User: An arginine on one of the target's helices faces acidic side chains on my starting minibinder. The target is an anti-sigma factor antagonist from Streptomyces.

Target: MSAPSLFLTVESEGGAVCLRLAGVLDYDTSDELAARADACIEQDPRAGELHLDCEKLRLCDSTGLSALLMIHRRTTARGITLFLDNPPPFMERMLSVTGTRHVFAPESGKARQSRPDEMRETTD

Starting binder: SSFLERNKDAVKNFLEQLKKELSEEDYERLKRAVENGDAEELRKIPVKDKEAYKLMMDFLIRYAEHQ

In silico complex, binder last:
């Protein structure tokens, strides 16, 4: 049994499921990610958000990107918003040059629902 | 097939992106080759910038081979 090149960890928190990705997302591992995402959706049918935490992702090729697009399609069909959290620079670049950045909701759904950078009004 | 259905969103997005970078003639050639499953024709279409285009072309070739 060879060591896996993709590690997936699932956490659920108040209407959101977080699937943490570590390692390599490519031809050999894309089916595993897709199957795990489907299982997350099925196991927590009340979740409104699925977060793919990409902070520890070291590689993603075109097959990996195709899996992400398919997962987006499936989550959208179920009324679930898909987030790509903490994409590394190589992943941001891949999304940009392939024209797929607009497909995903890049905002972290965790915690920070506060207003973006807005200067507070100062007194007269 | 199920492979084709699972990957059709990536095909659509990659064709749209490549359309921006190819001449109309080369794009029609590309689109026809993908639709016909003609991986040999896809391999003949030269792409200039390796990073993005190689990634998308390699995927389209694999997709065509499954038809």
């Amino acid at each position: 049994m060879s060591a896996p090149s993709l590690f997936l960890t699932v956490e659920s928190e108040g209407g959101a499921v977080c699937l943490r990705l570590a390692g390599v997302l490519d031809y050999d591992t894309s089916d595993e990610l897709a199957a795990r995402a489907d299982a997350c959706i099925e196991q927590d049918p009340r979740a409104g958000e699925l977060h793919l935490d990409c902070e520890k992702l070291r590689l993603c090729d075109s097959t990996g990107l195709s899996a992400l697009l398919m997962i987006h399609r499936r989550t959208t069909a179920r009324g679930i918003t898909l987030f790509l959290d903490n994409p590394p620079p190589f992943m941001e670049r891949m999304l940009s040059v392939t024209g797929t950045r607009h497909v995903f909701a890049p905002e972290s759904g965790k915690a920070r629902q506060s207003r973006p950078d807005e200067m507070r009004e100062t007194t007269d | 097939s199920s492979f084709l259905e699972r990957n059709k969103d990536a095909v659509k997005n990659f064709l749209e992106q490549l359309k921006k970078e190819l001449s109309e003639e080369d794009y029609e050639r590309l689109k026809r080759a993908v639709e016909n499953g003609d991986a040999e024709e896809l391999r003949k279409i030269p792409v200039k910038d390796k990073e993005a285009y190689k990634l998308m072309m390699d995927f389209l070739i694999r997709y065509a081979e499954h038809q």

How do they meet?

Advisor: Binder helices 1 and 4 lie against a largely helical site, with Glu5 and Asp9 pairing with that arginine, target Arg73. All structures and binding effects here are computed predictions, however plausible, and none is measured.

User: Call the best design so far the parent. How does the binder variant Glu51→Thr + Met56→Phe + Arg62→Asp compare with it?

Advisor: It is predicted to fall far short, with no reliable pose. In the parent, these helix 4 residues supply a salt bridge to target Arg93, packing on Thr98 and a hydrogen bond to Thr63, respectively. Any of the mutations could be responsible.

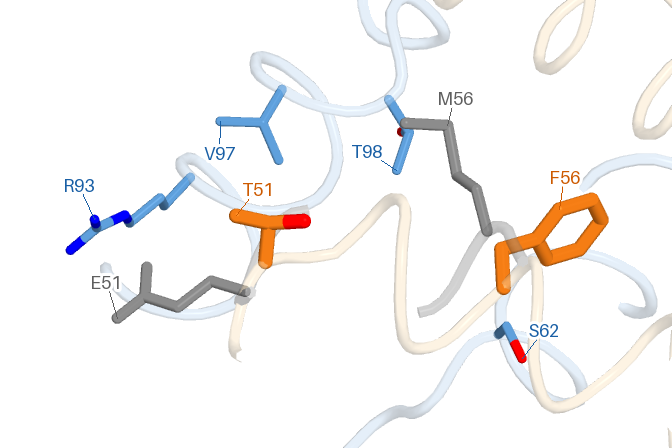
Met56→Phe and Glu51→Thr laid onto the parent's pose near target Arg93, Val97 and Thr98, with old side chains gray, new ones orange and target residues blue. Throughout, dashed lines are the polar contacts of just the one model drawn; the text follows the consensus of the predictions, so the two can differ.

User: Does Asn7→His hurt or help?

Advisor: It helps greatly in the prediction, making this the new parent. Both side chains hydrogen-bond from helix 1 to target Ser66, but the histidine ring may cover more surface while doing so.

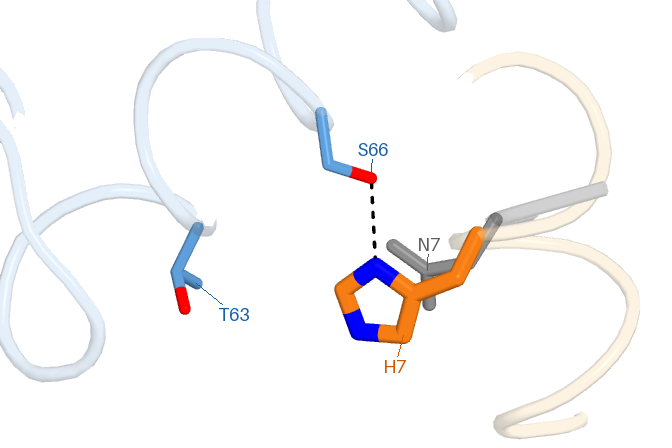
Asn7→His near target Thr63 and Ser66.

User: What would you anticipate from Asp58→Asn?

Advisor: A large predicted decline, with no dependable pose. Asp58, on helix 4, has no stable target contact, so the contacts leave this unexplained.

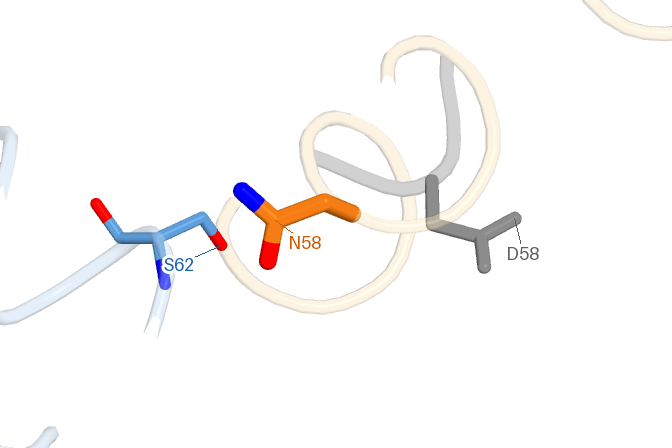
Asp58→Asn laid onto the parent's pose near target Ser62.

User: Does Asn13→Val + Ala52→Leu + Asp58→Asn weaken or strengthen the grip?

Advisor: It strengthens the predicted grip greatly, and all three mutations carry forward. Val13 on helix 1 still rests on target Thr100, and Leu52 on helix 4 on target Val97, plausibly burying more nonpolar surface. Binder Glu51 gains contact with target Val97, and binder Leu55 gains a backbone hydrogen bond to target Ser62. Asn58 stays off the interface and is tolerated here despite its result alone. No single mutation can take the credit.

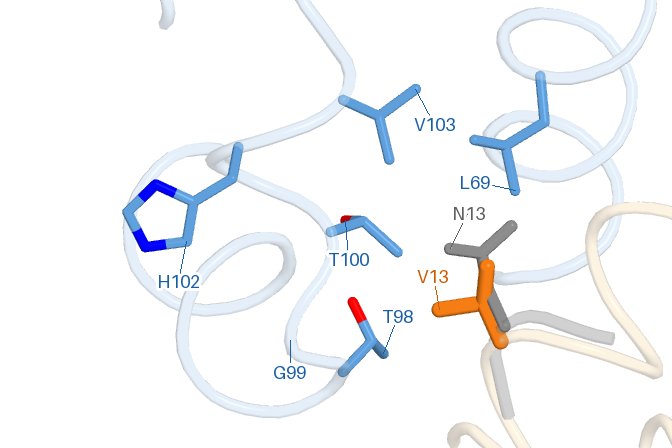
Asn13→Val near target Leu69, Thr98 and Thr100.

User: How does Glu41→Ala + Lys54→Arg + Arg62→Leu compare?

Advisor: Its predicted affinity closely matches the parent's, so the parent stays. Position 41, on helix 3, makes no lasting contact. Lys54 only grazes target Ser62, a touch arginine loses, and either residue at 62 just brushes target Thr63.

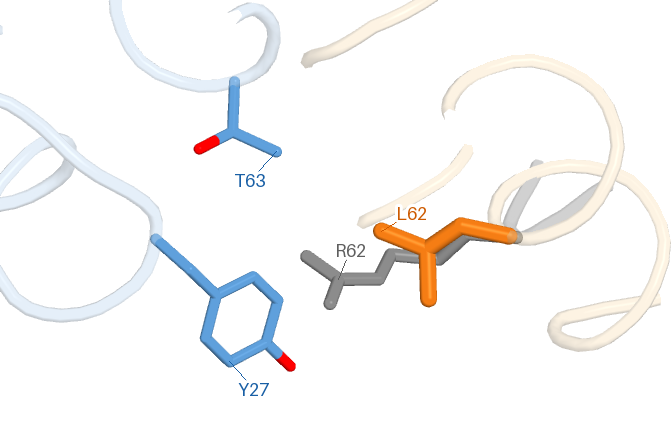
Arg62→Leu near target Tyr27 and Thr63.

User: Say whether Gln17→Arg hurts or helps.

Advisor: It hurts badly in the model. Like glutamine, arginine on helix 1 hydrogen-bonds to the backbone of target Val97 and lies against Thr98. Binder Glu5 loses its salt bridge to target Arg73, but the previous variant also loses it without penalty, so the cause is unclear.

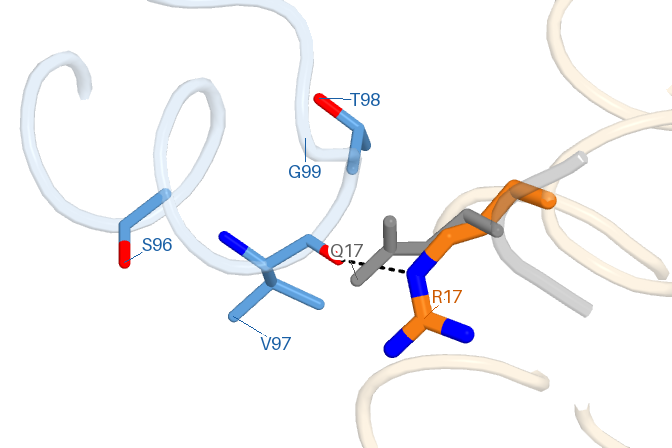
Gln17→Arg near target Val97 and Thr98.

User: What would you expect from His7→Asn + Gln17→Arg + Leu52→Ala?

Advisor: A steep predicted decline, without a trustworthy pose. It gives up the histidine ring on target Ser66 and the leucine on Val97, and adds an arginine that is unfavorable alone. All three may contribute.

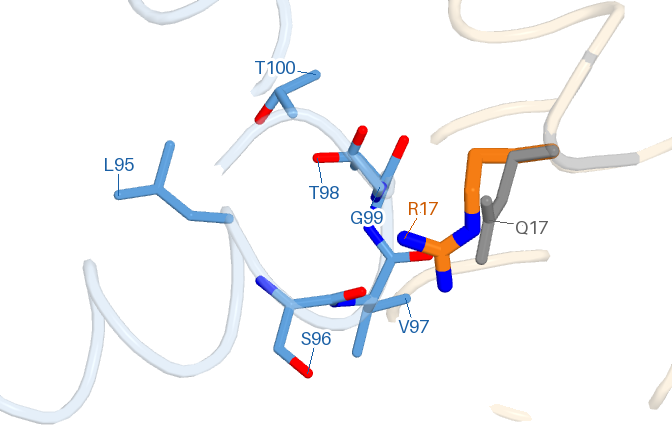
Gln17→Arg laid onto the parent's pose near target Val97, Thr98 and Gly99.

User: Does Gln17→Arg + Val47→Ile + Arg62→Leu weaken or strengthen the grip?

Advisor: Neither; the predicted grip is essentially unchanged, and the parent stays. Arg17 keeps glutamine's contacts, loop residue 47 remains off the interface, and Leu62 skims target Tyr27 and Thr63. Binder Arg6 gains contact with target Asp31, while Val13 leaves target Thr100. The cost of Arg17 seems to depend on context.

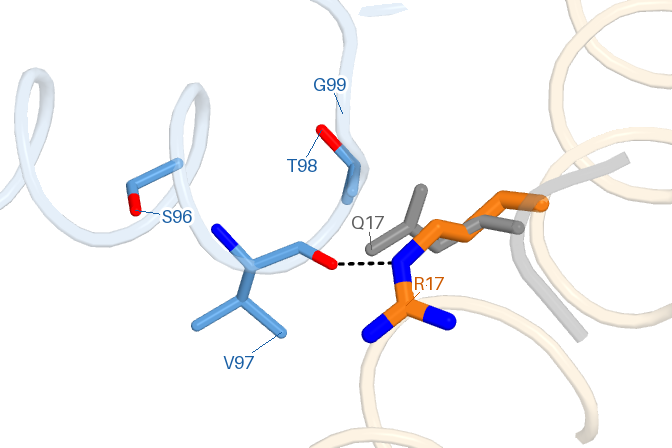
Gln17→Arg near target Ser96, Val97 and Thr98.

User: How does Phe14→Tyr compare?

Advisor: It falls well below the parent in predicted affinity. The helix 1 ring still sits on target Leu65 and Thr98, and its new hydroxyl bonds to the Ser62 backbone. However, binder Asp9, Glu51 and Leu55 lose packing on target Leu69, Val97 and Met94, respectively. The extra bulk probably disturbs a snug fit.

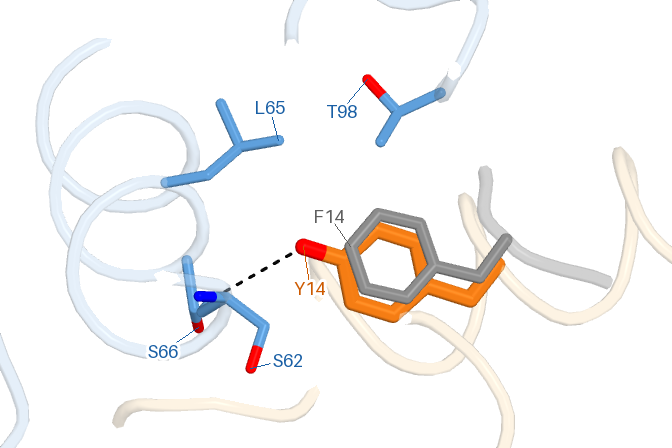
Phe14→Tyr near target Ser62, Leu65 and Thr98.

User: Does Phe14→Tyr + Gln17→Asn + Leu52→Glu hurt or help?

Advisor: It is predicted to hurt considerably. Tyr14 again bonds to target Ser62, now leaving Thr98, with the same packing losses elsewhere. The shorter Asn17 bonds to the backbone of target Thr98 instead of Val97, and Glu52 adds a salt bridge to target Arg93. These polar contacts apparently cannot compensate.

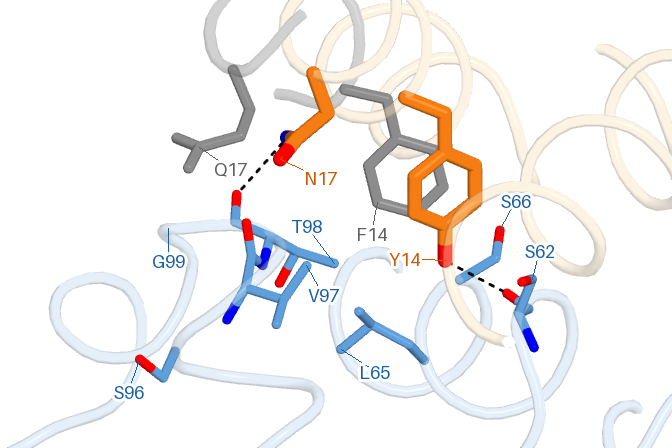
Phe14→Tyr and Gln17→Asn near target Ser62, Leu65, Val97 and Thr98.

User: What would you anticipate from His66→Asn?

Advisor: Essentially no predicted change, so the parent stays. Neither side chain, at the end of binder helix 4, holds a target contact.

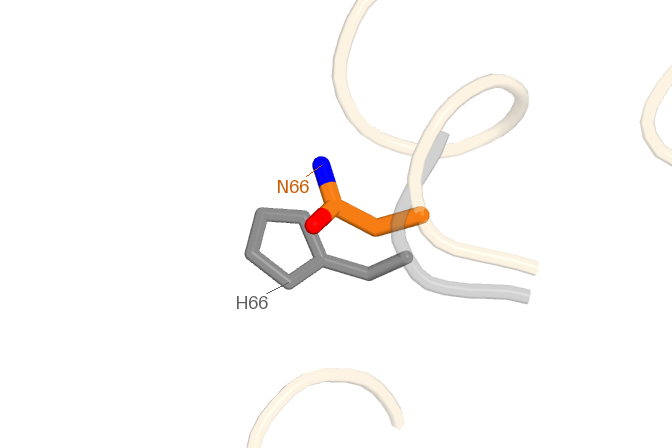
His66→Asn, with no target residue close enough to draw.

User: Does Ser2→Ala weaken or strengthen the grip?

Advisor: Neither, by prediction, and it is not kept. This residue in the binder's opening loop has no steady target contact either way.

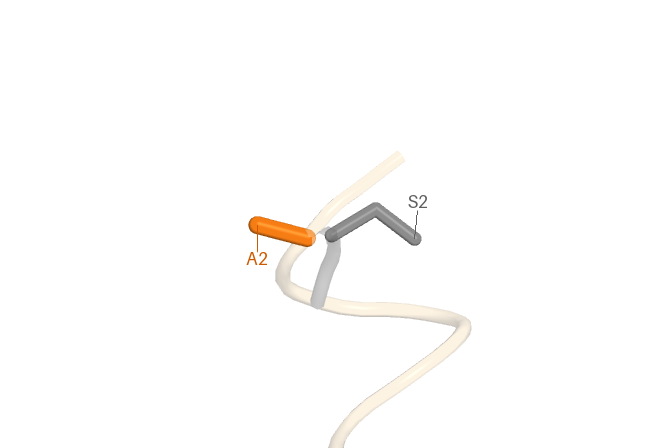
Ser2→Ala, with no target residue near enough to show.

User: How does Leu52→Ile + Lys54→Glu + Leu55→Tyr compare?

Advisor: It is predicted to match the parent closely, without replacing it. Ile52 has only glancing contact with target Val97, which binder Met56 now reaches, and position 54 still grazes target Ser62. Tyr55 keeps leucine's backbone bond to Ser62 and its packing on target Met94 and Val97, but loses Thr98. This patch seems to accept some reshaping.

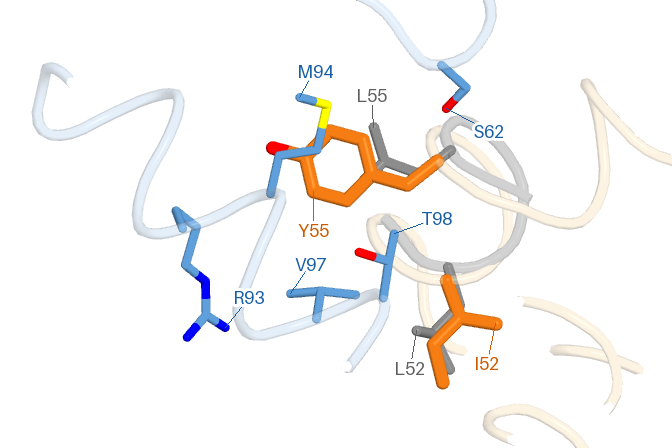
Leu55→Tyr and Leu52→Ile near target Ser62, Met94 and Val97.

User: Say whether Ala10→Arg hurts or helps.

Advisor: It hurts severely in the prediction, leaving no credible pose. Ala10 on helix 1 sits against target Ser66, probably with little room for anything larger.

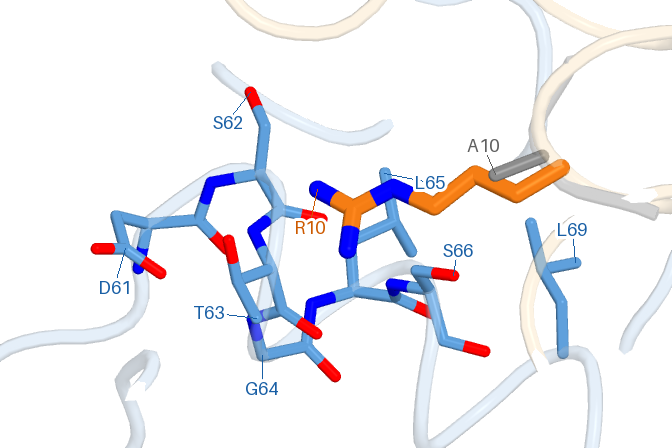
Ala10→Arg laid onto the parent's pose near target Leu65, Ser66 and Leu69.

User: What would you expect from Phe3→Leu + Ala10→Leu + Glu51→Gln?

Advisor: A large predicted decline. Position 3 still just brushes target Tyr27. Leu10 spreads from target Ser66 onto Ser62, Leu65 and Leu69, but binder Phe14 loses Leu65, which suggests crowding. Neutral Gln51 loses both the salt bridge to target Arg93 and the packing on Val97, so the blame may be shared.

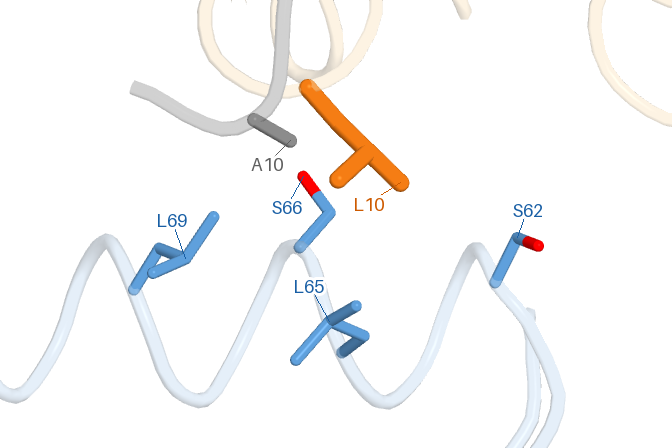
Ala10→Leu near target Ser62, Leu65, Ser66 and Leu69.

User: Does Asp9→Gly weaken or strengthen the grip?

Advisor: It weakens the predicted grip sharply. Aspartate lies against target Leu69 and Arg73 and pairs with the arginine's charge, whereas glycine hardly reaches Arg73. Binder Glu5 and Lys8 lose their contacts with it too. Glycine may also loosen helix 1.

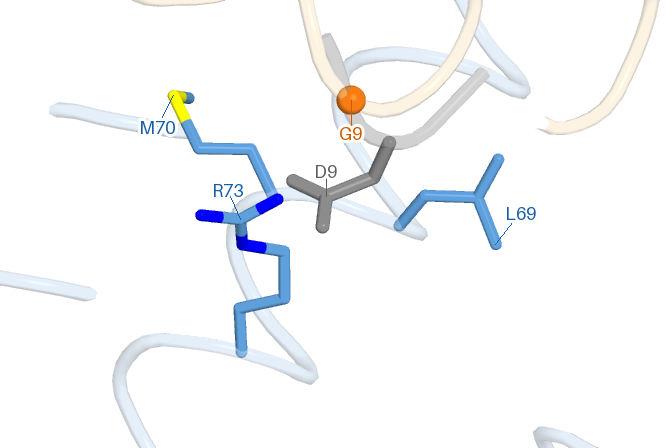
Asp9→Gly near target Leu69, Met70 and Arg73.

User: How does Phe14→Trp + Glu51→Asn + Leu52→Ile compare?

Advisor: It is predicted to fall far short, with no reliable pose. Tryptophan may overfill the space by target Leu65 and Thr98, and asparagine cannot form the salt bridge to Arg93. Ile52, tolerated earlier, is a less likely cause.

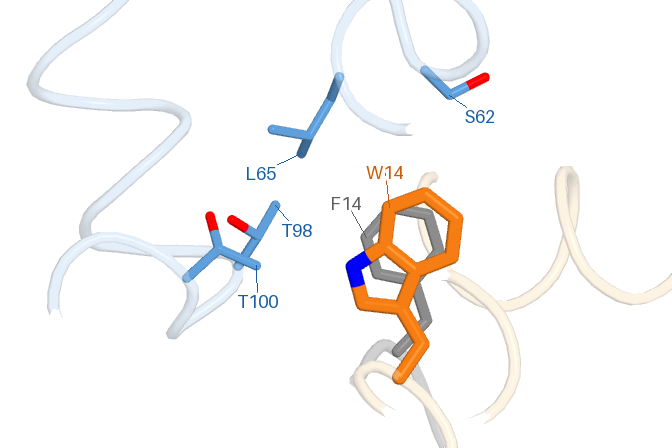
Phe14→Trp near target Ser62, Leu65, Thr98 and Thr100.

User: Which design is best overall?

Advisor: The one carrying Asn7→His + Asn13→Val + Ala52→Leu + Asp58→Asn. It has a confidently modelled interface and is predicted to bind far better than the start.

Final binder: SSFLERHKDAVKVFLEQLKKELSEEDYERLKRAVENGDAEELRKIPVKDKELYKLMMNFLIRYAEHQ

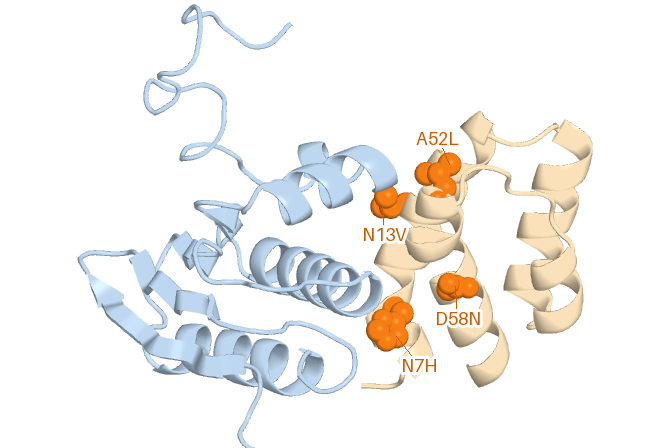
The whole final complex, target pale blue and binder pale orange, with side chains that differ from the start as orange spheres.

User: What does this target want from a binder?

Advisor: On binder helix 1, the predictions favor an acidic Asp9 facing target Arg73, His7 and a small Ala10 against target Ser66, and Phe14 on target Leu65 and Thr98. Gln17 is the safer partner for the target's Val97 backbone.

On helix 4, they favor nonpolar cover for target Met94, Val97 and Thr98, supplied by Leu52, Leu55 and Met56, with Phe59 against target Ser62 and Ser66. Leu52 and helix 1's Val13 have support only as part of a combined change. An acidic Glu51 opposite target Arg93 looks worth keeping, though it is never changed alone.

The predictions argue against bulk at binder position 10, larger rings at 14, glycine at 9, and new polar contacts that cost existing packing.